# An antibody Fv against DivIVA

The target was the cell division protein DivIVA from Bacillales, possibly a single domain of it: MENKIFTLSEANELLPQLKADLTRLQNLTKQFEKQYMDYQKEKTDFEQAFVAEQGSMDPFFEQESQLEFMKMEADLLIENFARKGVQLKMINPGLIDFPAVLDGEDILICWKEGEERVSHYHGWNDGFAGRKEFPQ

The starting antibody Fv was: VH: EVKLLESGGGLVQPGGSQKLSCAASGFTFQALWMSWVRQAPGKGLEWIGEISLLIKFENYTPSLKDKFIISRDNAKNTLYLQMSKVRSEDTALYYCARTKRGRMLYWGQGTTLTVSS VL: DIVMTQAAFSNPVTLGTSASISCRSSKSLERRRRQVHLYWYLQKPGQSPQLLIYQLSNLASGVPDRFSSSGSGTDFTLRISRVEAEDVGVYYCAQGDLFLYTFGGGTKLEIK

This is the structural model for those sequences.
């Protein structure tokens, strides 16, 4: 898992699945951010209009449960990238690195969302800005 | 191996500002929650807040909300704690911690901020 | 806000005997369909805190099974069945319900 070394071909074979997982994650986090904002506003308005009273009712129980479930789901989706041996560096735009070796040196094969295929790499300390295209 | 190293502490005048850093290594910085916790001399632990490294959102202890800003630079695997309008009660040892589903599994050794009166 | 309350000191114990550390929350930590989000941490002298117990009763990795935790509602207890010298330190309970994390004041374990 963490020890997987990719070839360029293997990275490209995995890319369609990674794209689908990334889209799913992007949609989930966008939905979570909106629902959390709505929840915060509703809870603030409720607490300002209502002094904490007796009663066993928890008017936000279901909203809070959904938010926590979404947080857990997002964490699990993210862990699936690591389980496949890849490094999800950014969600929007998507930035995915694949551990690899080139000419006896450890490198990262790199894909950025919007690129048709995986075709670039960089050193472990170079980041996206230092990436190079693979020779043909 | 997970390592967290806080820095940026030292002596600060009251009313000033300070930015603490937490350098992370030994794990992919993606996909994790990180927290800041402080401990005043001779006192207990106080949770300051947390940030998601993926979900664009931070959460803070309500009474500390206006004093602290947590931010991150994923490219540098670094977490930050920005403080403003510091007072003597902000003198403390500041820890960063890696959090997974409520569990603060890995802690740095902390960096000390001293606010002189 | 949920306040977590602990006594500052435990009753002193003899090495090899049992110790109990109490923690009380200002509100019930029980939620339907969910684990109780109660945690225990140990801070040994001069060290960073370390996780002992998560979600009420689960031992963190590498923690000896002589540590246990139980409780319900607002009252929680950490038990150490056979205290060793390395157990000296301050024990913190914490709750982590929905985006808010709160530590208790800490209880120092004392050995006779």
């Amino acid at each position: 898992m963490e020890n997987k070394i990719f070839t360029l071909s293997e990275a490209n074979e995995l890319l369609p699945q990674l794209k689908a997982d990334l889209t799913r994650l992007q949609n989930l986090t966008k939905q979570f951010e909106k629902q959390y904002m709505d929840y915060q506003k509703e809870k603030t308005d409720f607490e300002q209009a209502f002094v904490a009273e007796q009663g066993s009712m928890d008017p936000f129980f279901e909203q809070e449960s959904q938010l926590e479930f979404m947080k857990m789901e997002a964490d699990l989706l993210i862990e699936n990238f690591a389980r496949k041996g890849v490094q999800l560096k950014m969600i929007n735009p998507g930035l995915i690195d694949f551990p690899a070796v080139l000419d006896g040196e450890d490198i990262l094969i790199c894909w950025k969302e919007g690129e048709e295929r995986v075709s670039h790499y960089h050193g472990w300390n170079d980041g996206f800005a230092g990436r190079k295209e693979f020779p043909q | 191996e997970v390592k967290l190293l806080e820095s940026g502490g030292g002596l600060v005048q009251p009313g000033g500002s300070q930015k603490l850093s937490c350098a992370a290594s030994g794990f992919t910085f993606q996909a994790l929650w990180m927290s800041w916790v402080r401990q005043a001399p001779g006192k207990g632990l106080e949770w300051i807040g947390e940030i998601s490294l993926l979900i664009k959102f931070e959460n803070y202890t309500p009474s500390l909300k206006d004093k602290f800003i947590i931010s991150r630079d994923n490219a540098k695997n670094t977490l930050y704690l920005q403080m403003s309008k510091v007072r003597s009660e902000d003198t403390a040892l500041y820890y960063c911690a890696r959090t997974k589903r409520g569990r603060m599994l890995y802690w740095g050794q902390g960096t000390t901020l001293t606010v002189s009166s | 806000d949920i306040v977590m309350t602990q006594a500052a000191f435990s009753n002193p114990v003899t090495l090899g005997t049992s110790a109990s550390i109490s923690c009380r929350s200002s509100k019930s930590l029980e939620r339907r369909r969910r684990q109780v989000h109660l945690y225990w941490y140990l801070q040994k002298p001069g060290q960073s805190p370390q996780l002992l117990i998560y979600q009420l009763s689960n031992l963190a990795s590498g923690v000896p099974d002589r540590f246990s935790s139980s409780g319900s509602g607002t009252d929680f207890t950490l038990r150490i069945s056979r205290v060793e010298a390395e157990d000296v330190g301050v024990y913190y309970c914490a709750q982590g319900d929905l985006f808010l994390y709160t530590f208790g004041g800490g209880t120092k374990l004392e050995i006779k």

The site comprised a helical stretch bearing Thr29, Phe32 and Tyr36, an acid-rich one running through Glu64, Glu68, Lys71 and Glu79, and a strand around Leu88. Target residues are unprefixed, whereas H: and L: mark the antibody's heavy and light chains, each numbered sequentially.

All structures and binding effects described here were computed, not measured. Each design was compared with the template, the best design up to that point.

## The heavy-chain loops and the target's strand

Under H:Ile55→Asp/L:Leu98→Met, interaction with the target was predicted to be disfavoured. H:Ile55 had rested against Thr29, whereas aspartate found no steady partner. The methionine exchanged Tyr39 and Glu64 for Phe32 and Leu67, and the antibody shifted position. A charge may have suited position 55 poorly, although the mutations were not separated.

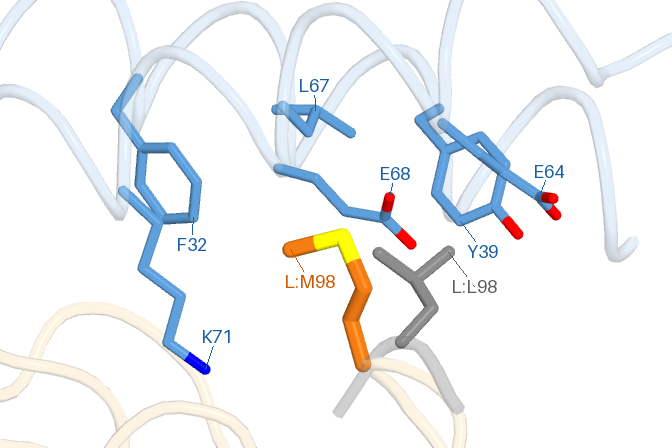
L:Leu98→Met is shown near Phe32, Leu67 and Glu68, with the old side chain gray, the new one orange and target residues blue. In every panel, a dashed line is a polar contact in that particular model; a bond that most other predictions lack is treated as absent in the text.

With H:Gln30→Ser/H:Ser52→Asn, predicted binding improved. Glutamine had lain against Gln87 and Leu88, while the shorter serine hydrogen-bonded to the Leu88 backbone, plausibly securing the loop to the strand. The asparagine only grazed Asp75. Both mutations entered the template.

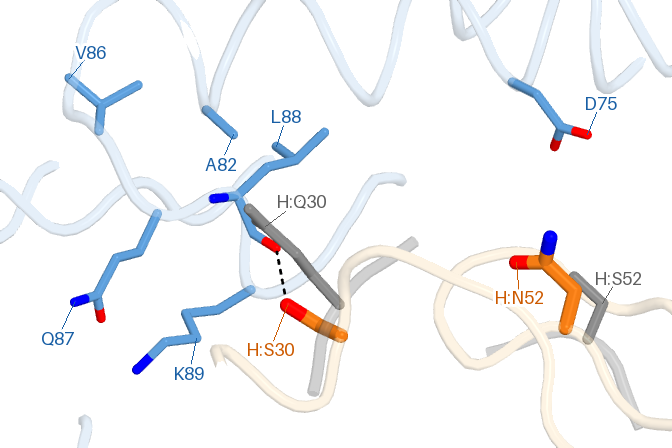
H:Gln30→Ser/H:Ser52→Asn is shown with Asp75, Gln87 and Leu88.

Once H:Leu54→Gly/H:Lys100→Tyr was introduced, the antibody was expected to bind more loosely. Leucine had nestled among Ile78, Leu88, Met90 and Ile91; glycine offered only a backbone hydrogen bond to Ile91. Tyrosine hydrogen-bonded to Glu79, which lysine had scarcely reached, but this apparently could not repay the lost nonpolar contact.

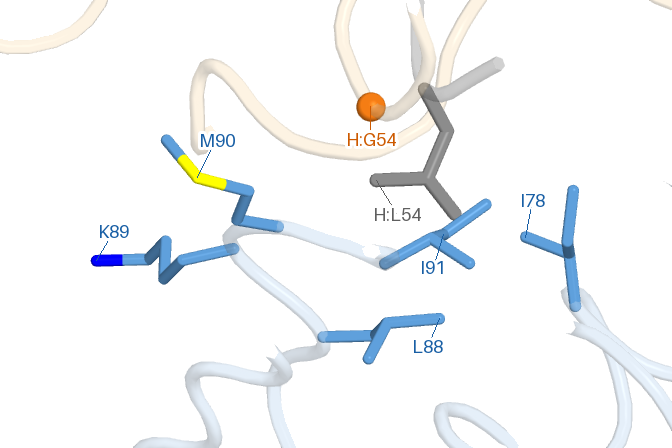
H:Leu54→Gly is shown with Ile78, Leu88, Met90 and Ile91.

Under H:Ile55→Met/L:Arg32→Gly, the modelled interaction was essentially unaffected. Methionine kept Thr29 and traded Phe32 for Ala74, preserving a nonpolar contact. The arginine had lacked a steady partner, and glycine merely brushed Phe61. The template was retained.

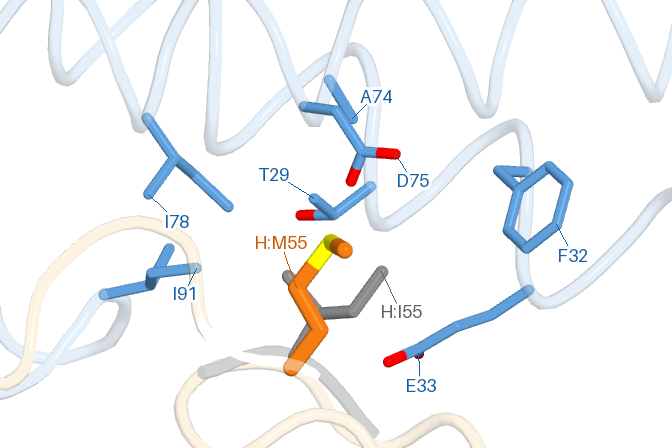
H:Ile55→Met is shown with Thr29, Phe32 and Ala74.

For H:Ser30→Met/H:Glu50→Arg, computed binding worsened. Methionine lay against Leu88 and Lys89 but gave up serine's backbone hydrogen bond. Arginine removed a salt bridge to Lys71 and put a positive charge where a negative one had complemented that lysine. Either mutation could have been responsible.

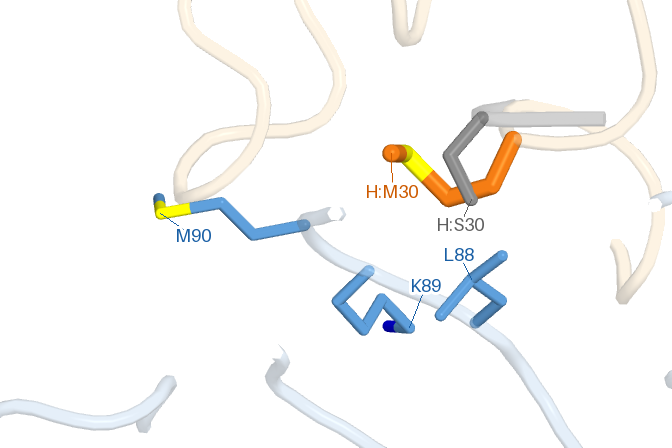
H:Ser30→Met is shown with Leu88, Lys89 and Met90.

## The helical face

With H:Trp33→His/L:Arg31→Asn/L:Arg32→Asn, the antibody was predicted to bind more loosely. Histidine retained tryptophan's contact with Lys71 and hydrogen bond to Asp75, though with a smaller ring. Both asparagines lay near Phe61, but the salt bridges from L:Arg31 to Asp58 and Glu64 disappeared. Removing positive charge opposite this acidic patch was a likely cost.

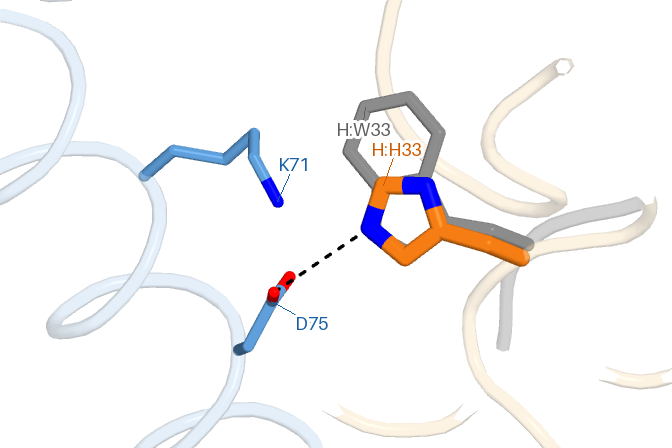
H:Trp33→His is shown with Lys71 and Asp75.

Under H:Phe57→Val/L:Lys27→Gln/L:Phe99→Tyr, the predicted interaction was strongly disfavoured. Valine still met Phe32 and Tyr36, with less surface to offer, and neither residue at L:27 held a steady contact. The tyrosine hydrogen-bonded to Lys43 but left Phe32 and Leu67, and H:Trp33 lost its bond to Asp75. The two phenylalanines probably fitted this hydrophobic patch better.

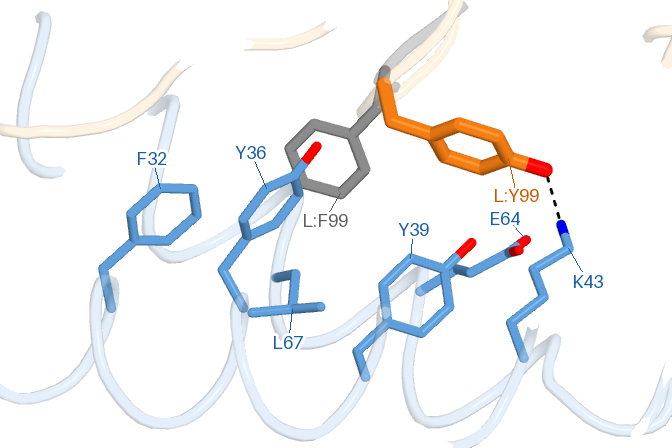
L:Phe99→Tyr is shown with Phe32, Tyr36, Lys43 and Leu67.

For H:Ile55→Asn/H:Asn59→Tyr, modelled binding worsened greatly. Isoleucine's packing against Thr29 and Phe32 gave way to glancing contacts with Thr29 and Ile91. Tyrosine reached Phe32 and Tyr36 but sacrificed the hydrogen bond from H:Asn59 to Tyr36. As with aspartate, a small polar residue at position 55 accompanied a setback, though again not alone.

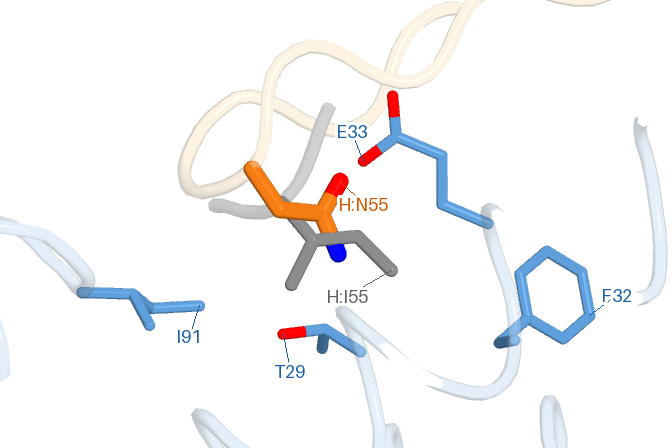
H:Ile55→Asn is shown with Thr29, Phe32 and Ile91.

## The nonpolar patches and their rims

Once H:Glu50→Asp/H:Leu54→Val was introduced, the antibody was expected to bind much as before. Valine released Met90 and Ile91 but kept Ile78 and Leu88, perhaps the more important partners. Aspartate lost the Lys71 salt bridge, and the H:Asn59 bond to Tyr36 also lapsed, so neither seemed indispensable. The template stood.

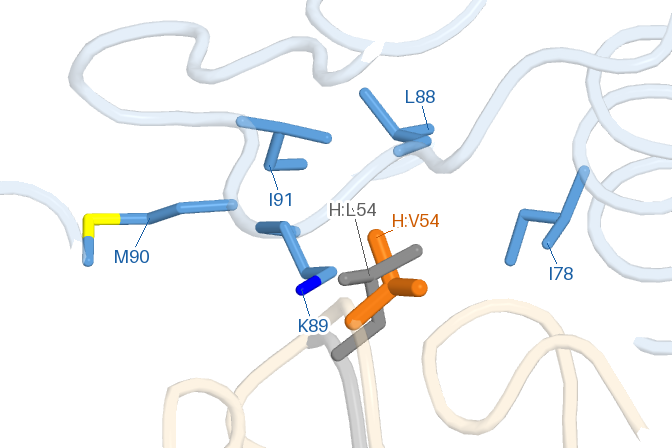
H:Leu54→Val is shown with Ile78, Leu88, Met90 and Ile91.

Under H:Thr28→Ile/L:Leu98→Met, the computed interaction was little affected, and neither mutation was kept. Isoleucine lost threonine's contact with Gln87, which H:Phe29 took over. Methionine kept Glu68 and exchanged Glu64 for Tyr36 and Leu67. Its tolerance here cast further suspicion on H:Asp55 in the first design.

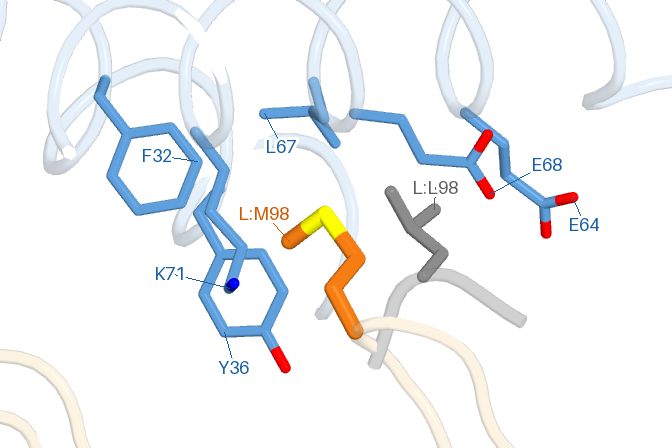
L:Leu98→Met is shown with Tyr36, Glu64, Leu67 and Glu68.

With H:Phe29→Tyr/H:Ile55→Trp/L:Arg33→Lys, predicted binding improved. Tyrosine settled against Gln87 and Lys89, where phenylalanine had made no steady contact. Tryptophan kept Thr29 and Phe32, extended to Lys71 and Ala74, and hydrogen-bonded to Glu33, suggesting room for a large ring. Position L:33 remained free of steady contacts, but nearby basic residues gained salt bridges to Asp58, Glu62 and Glu68. All three mutations were carried forward, their individual shares unresolved.

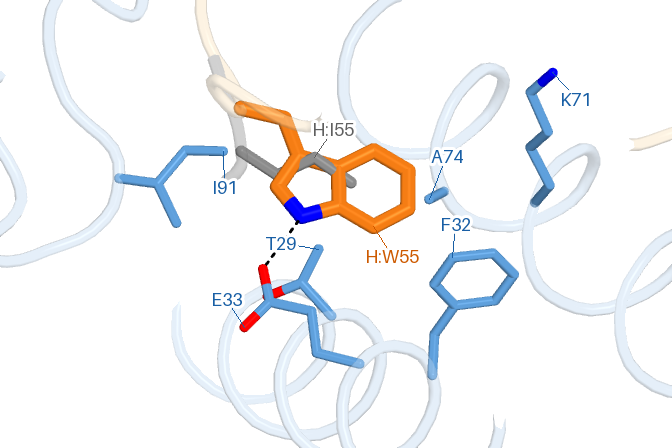
H:Ile55→Trp is shown with Thr29, Phe32, Glu33, Lys71 and Ala74.

## Around Asp75 and Glu79

Once H:Arg101→Phe/L:Leu98→Gly was introduced, the antibody was expected to bind about as tightly, and the template was retained. Phenylalanine replaced the Glu79 salt bridge with packing along Met72, Asp75 and Leu76. Glycine shed leucine's side-chain contacts and formed a backbone hydrogen bond to Glu68, while the newly gained light-chain salt bridges vanished. The added packing may have offset these losses.

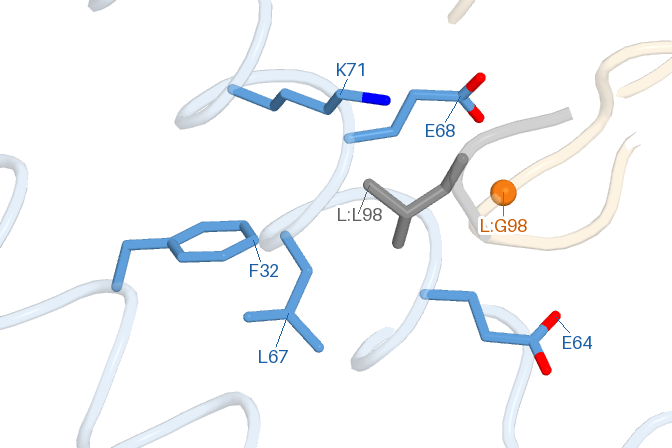
L:Leu98→Gly is shown with Glu64, Leu67, Glu68 and Lys71.

Under H:Leu32→Gln/H:Trp33→Tyr, the modelled interaction was favoured. Glutamine kept leucine's contact with Ile78 and added a hydrogen bond to the Asp75 backbone. Tyrosine lay against Lys71 and Asp75 and hydrogen-bonded to both, whereas tryptophan had bonded only to Asp75. A hydroxyl can both donate and accept, which may suit this oppositely charged pair. Although H:Glu50 lost its salt bridge and H:Trp55 its hydrogen bond, this design became the template.

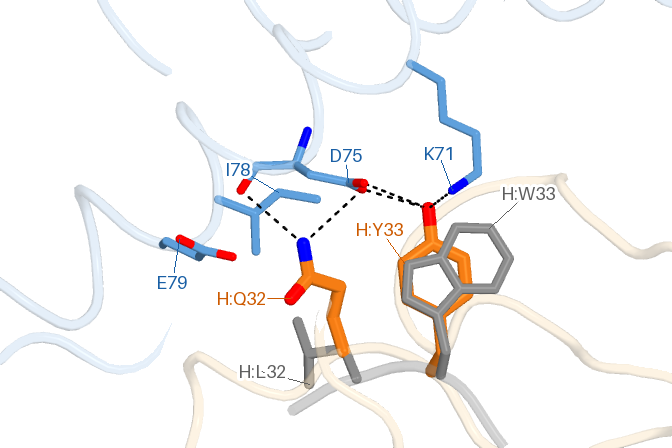
H:Leu32→Gln/H:Trp33→Tyr is shown with Lys71, Asp75 and Ile78.

For H:Tyr29→Gly/H:Lys100→Gln, computed binding held steady, and the template stayed. Glycine abandoned Gln87 and Lys89 and only skimmed Ala82, while glutamine turned a marginal contact with Glu79 into a hydrogen bond. Either the effects cancelled or the tyrosine contributed little.

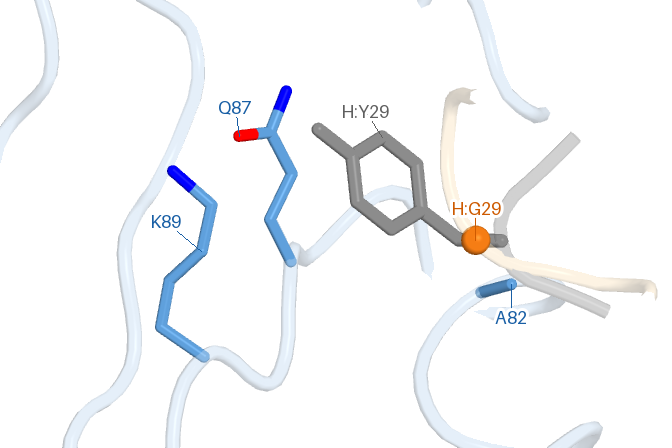
H:Tyr29→Gly is shown with Ala82, Gln87 and Lys89.

With H:Tyr33→His/H:Asn52→Tyr, the antibody was predicted to bind far more loosely. Histidine held neither Lys71 nor Asp75, while the new tyrosine leaned against Lys71. H:Gln32 also lost its bond to Asp75, and H:Tyr29 left Gln87. Since histidine had kept its contacts earlier, the bulkier residue at position 52 may have helped to displace it.

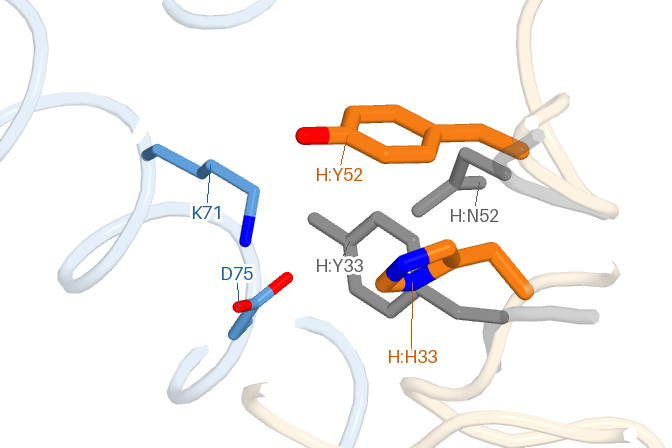
H:Tyr33→His/H:Asn52→Tyr is shown with Lys71 and Asp75.

## The resulting interface

The best design carried H:Phe29→Tyr/H:Gln30→Ser/H:Leu32→Gln/H:Trp33→Tyr/H:Ser52→Asn/H:Ile55→Trp/L:Arg33→Lys. It was predicted, with a confidently modelled interface, to bind far better than the starting antibody.

Its sequence was: VH: EVKLLESGGGLVQPGGSQKLSCAASGFTYSAQYMSWVRQAPGKGLEWIGEINLLWKFENYTPSLKDKFIISRDNAKNTLYLQMSKVRSEDTALYYCARTKRGRMLYWGQGTTLTVSS VL: DIVMTQAAFSNPVTLGTSASISCRSSKSLERRKRQVHLYWYLQKPGQSPQLLIYQLSNLASGVPDRFSSSGSGTDFTLRISRVEAEDVGVYYCAQGDLFLYTFGGGTKLEIK

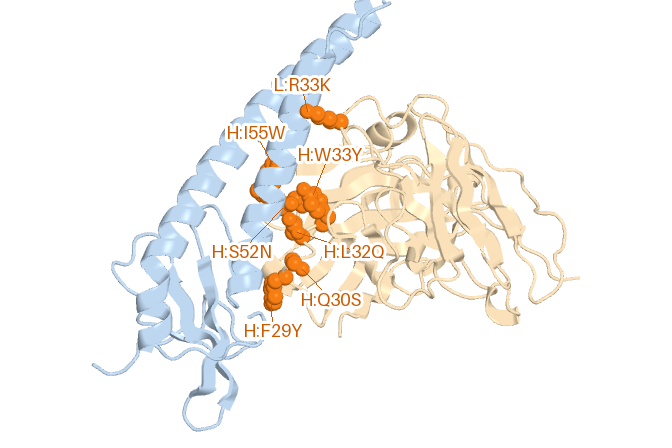
The whole final complex is shown with the target pale blue, the antibody pale orange and side chains that differ from the start as orange spheres.

Because mutations were always combined, preferences at single positions remained inferences. The predictions favoured a large aromatic at H:55, phenylalanines at H:57 and L:99 against Phe32 and Tyr36, and a branched nonpolar residue at H:54 against Ile78 and Leu88. Around Lys71 and Asp75 they favoured hydrogen bonding from H:Tyr33 and H:Gln32, supported by small polar residues at H:30 and H:52. Opposite Asp58 and Glu64 they favoured positive charge, particularly L:Arg31. Positions H:28, H:29, H:101 and L:98 appeared more forgiving.

The predictions argued against small polar or acidic residues at H:55, glycine at H:54, histidine at H:33, arginine at H:50, bulk at H:52 or H:59, and stripping positive charge from the light-chain loop facing the acidic patch.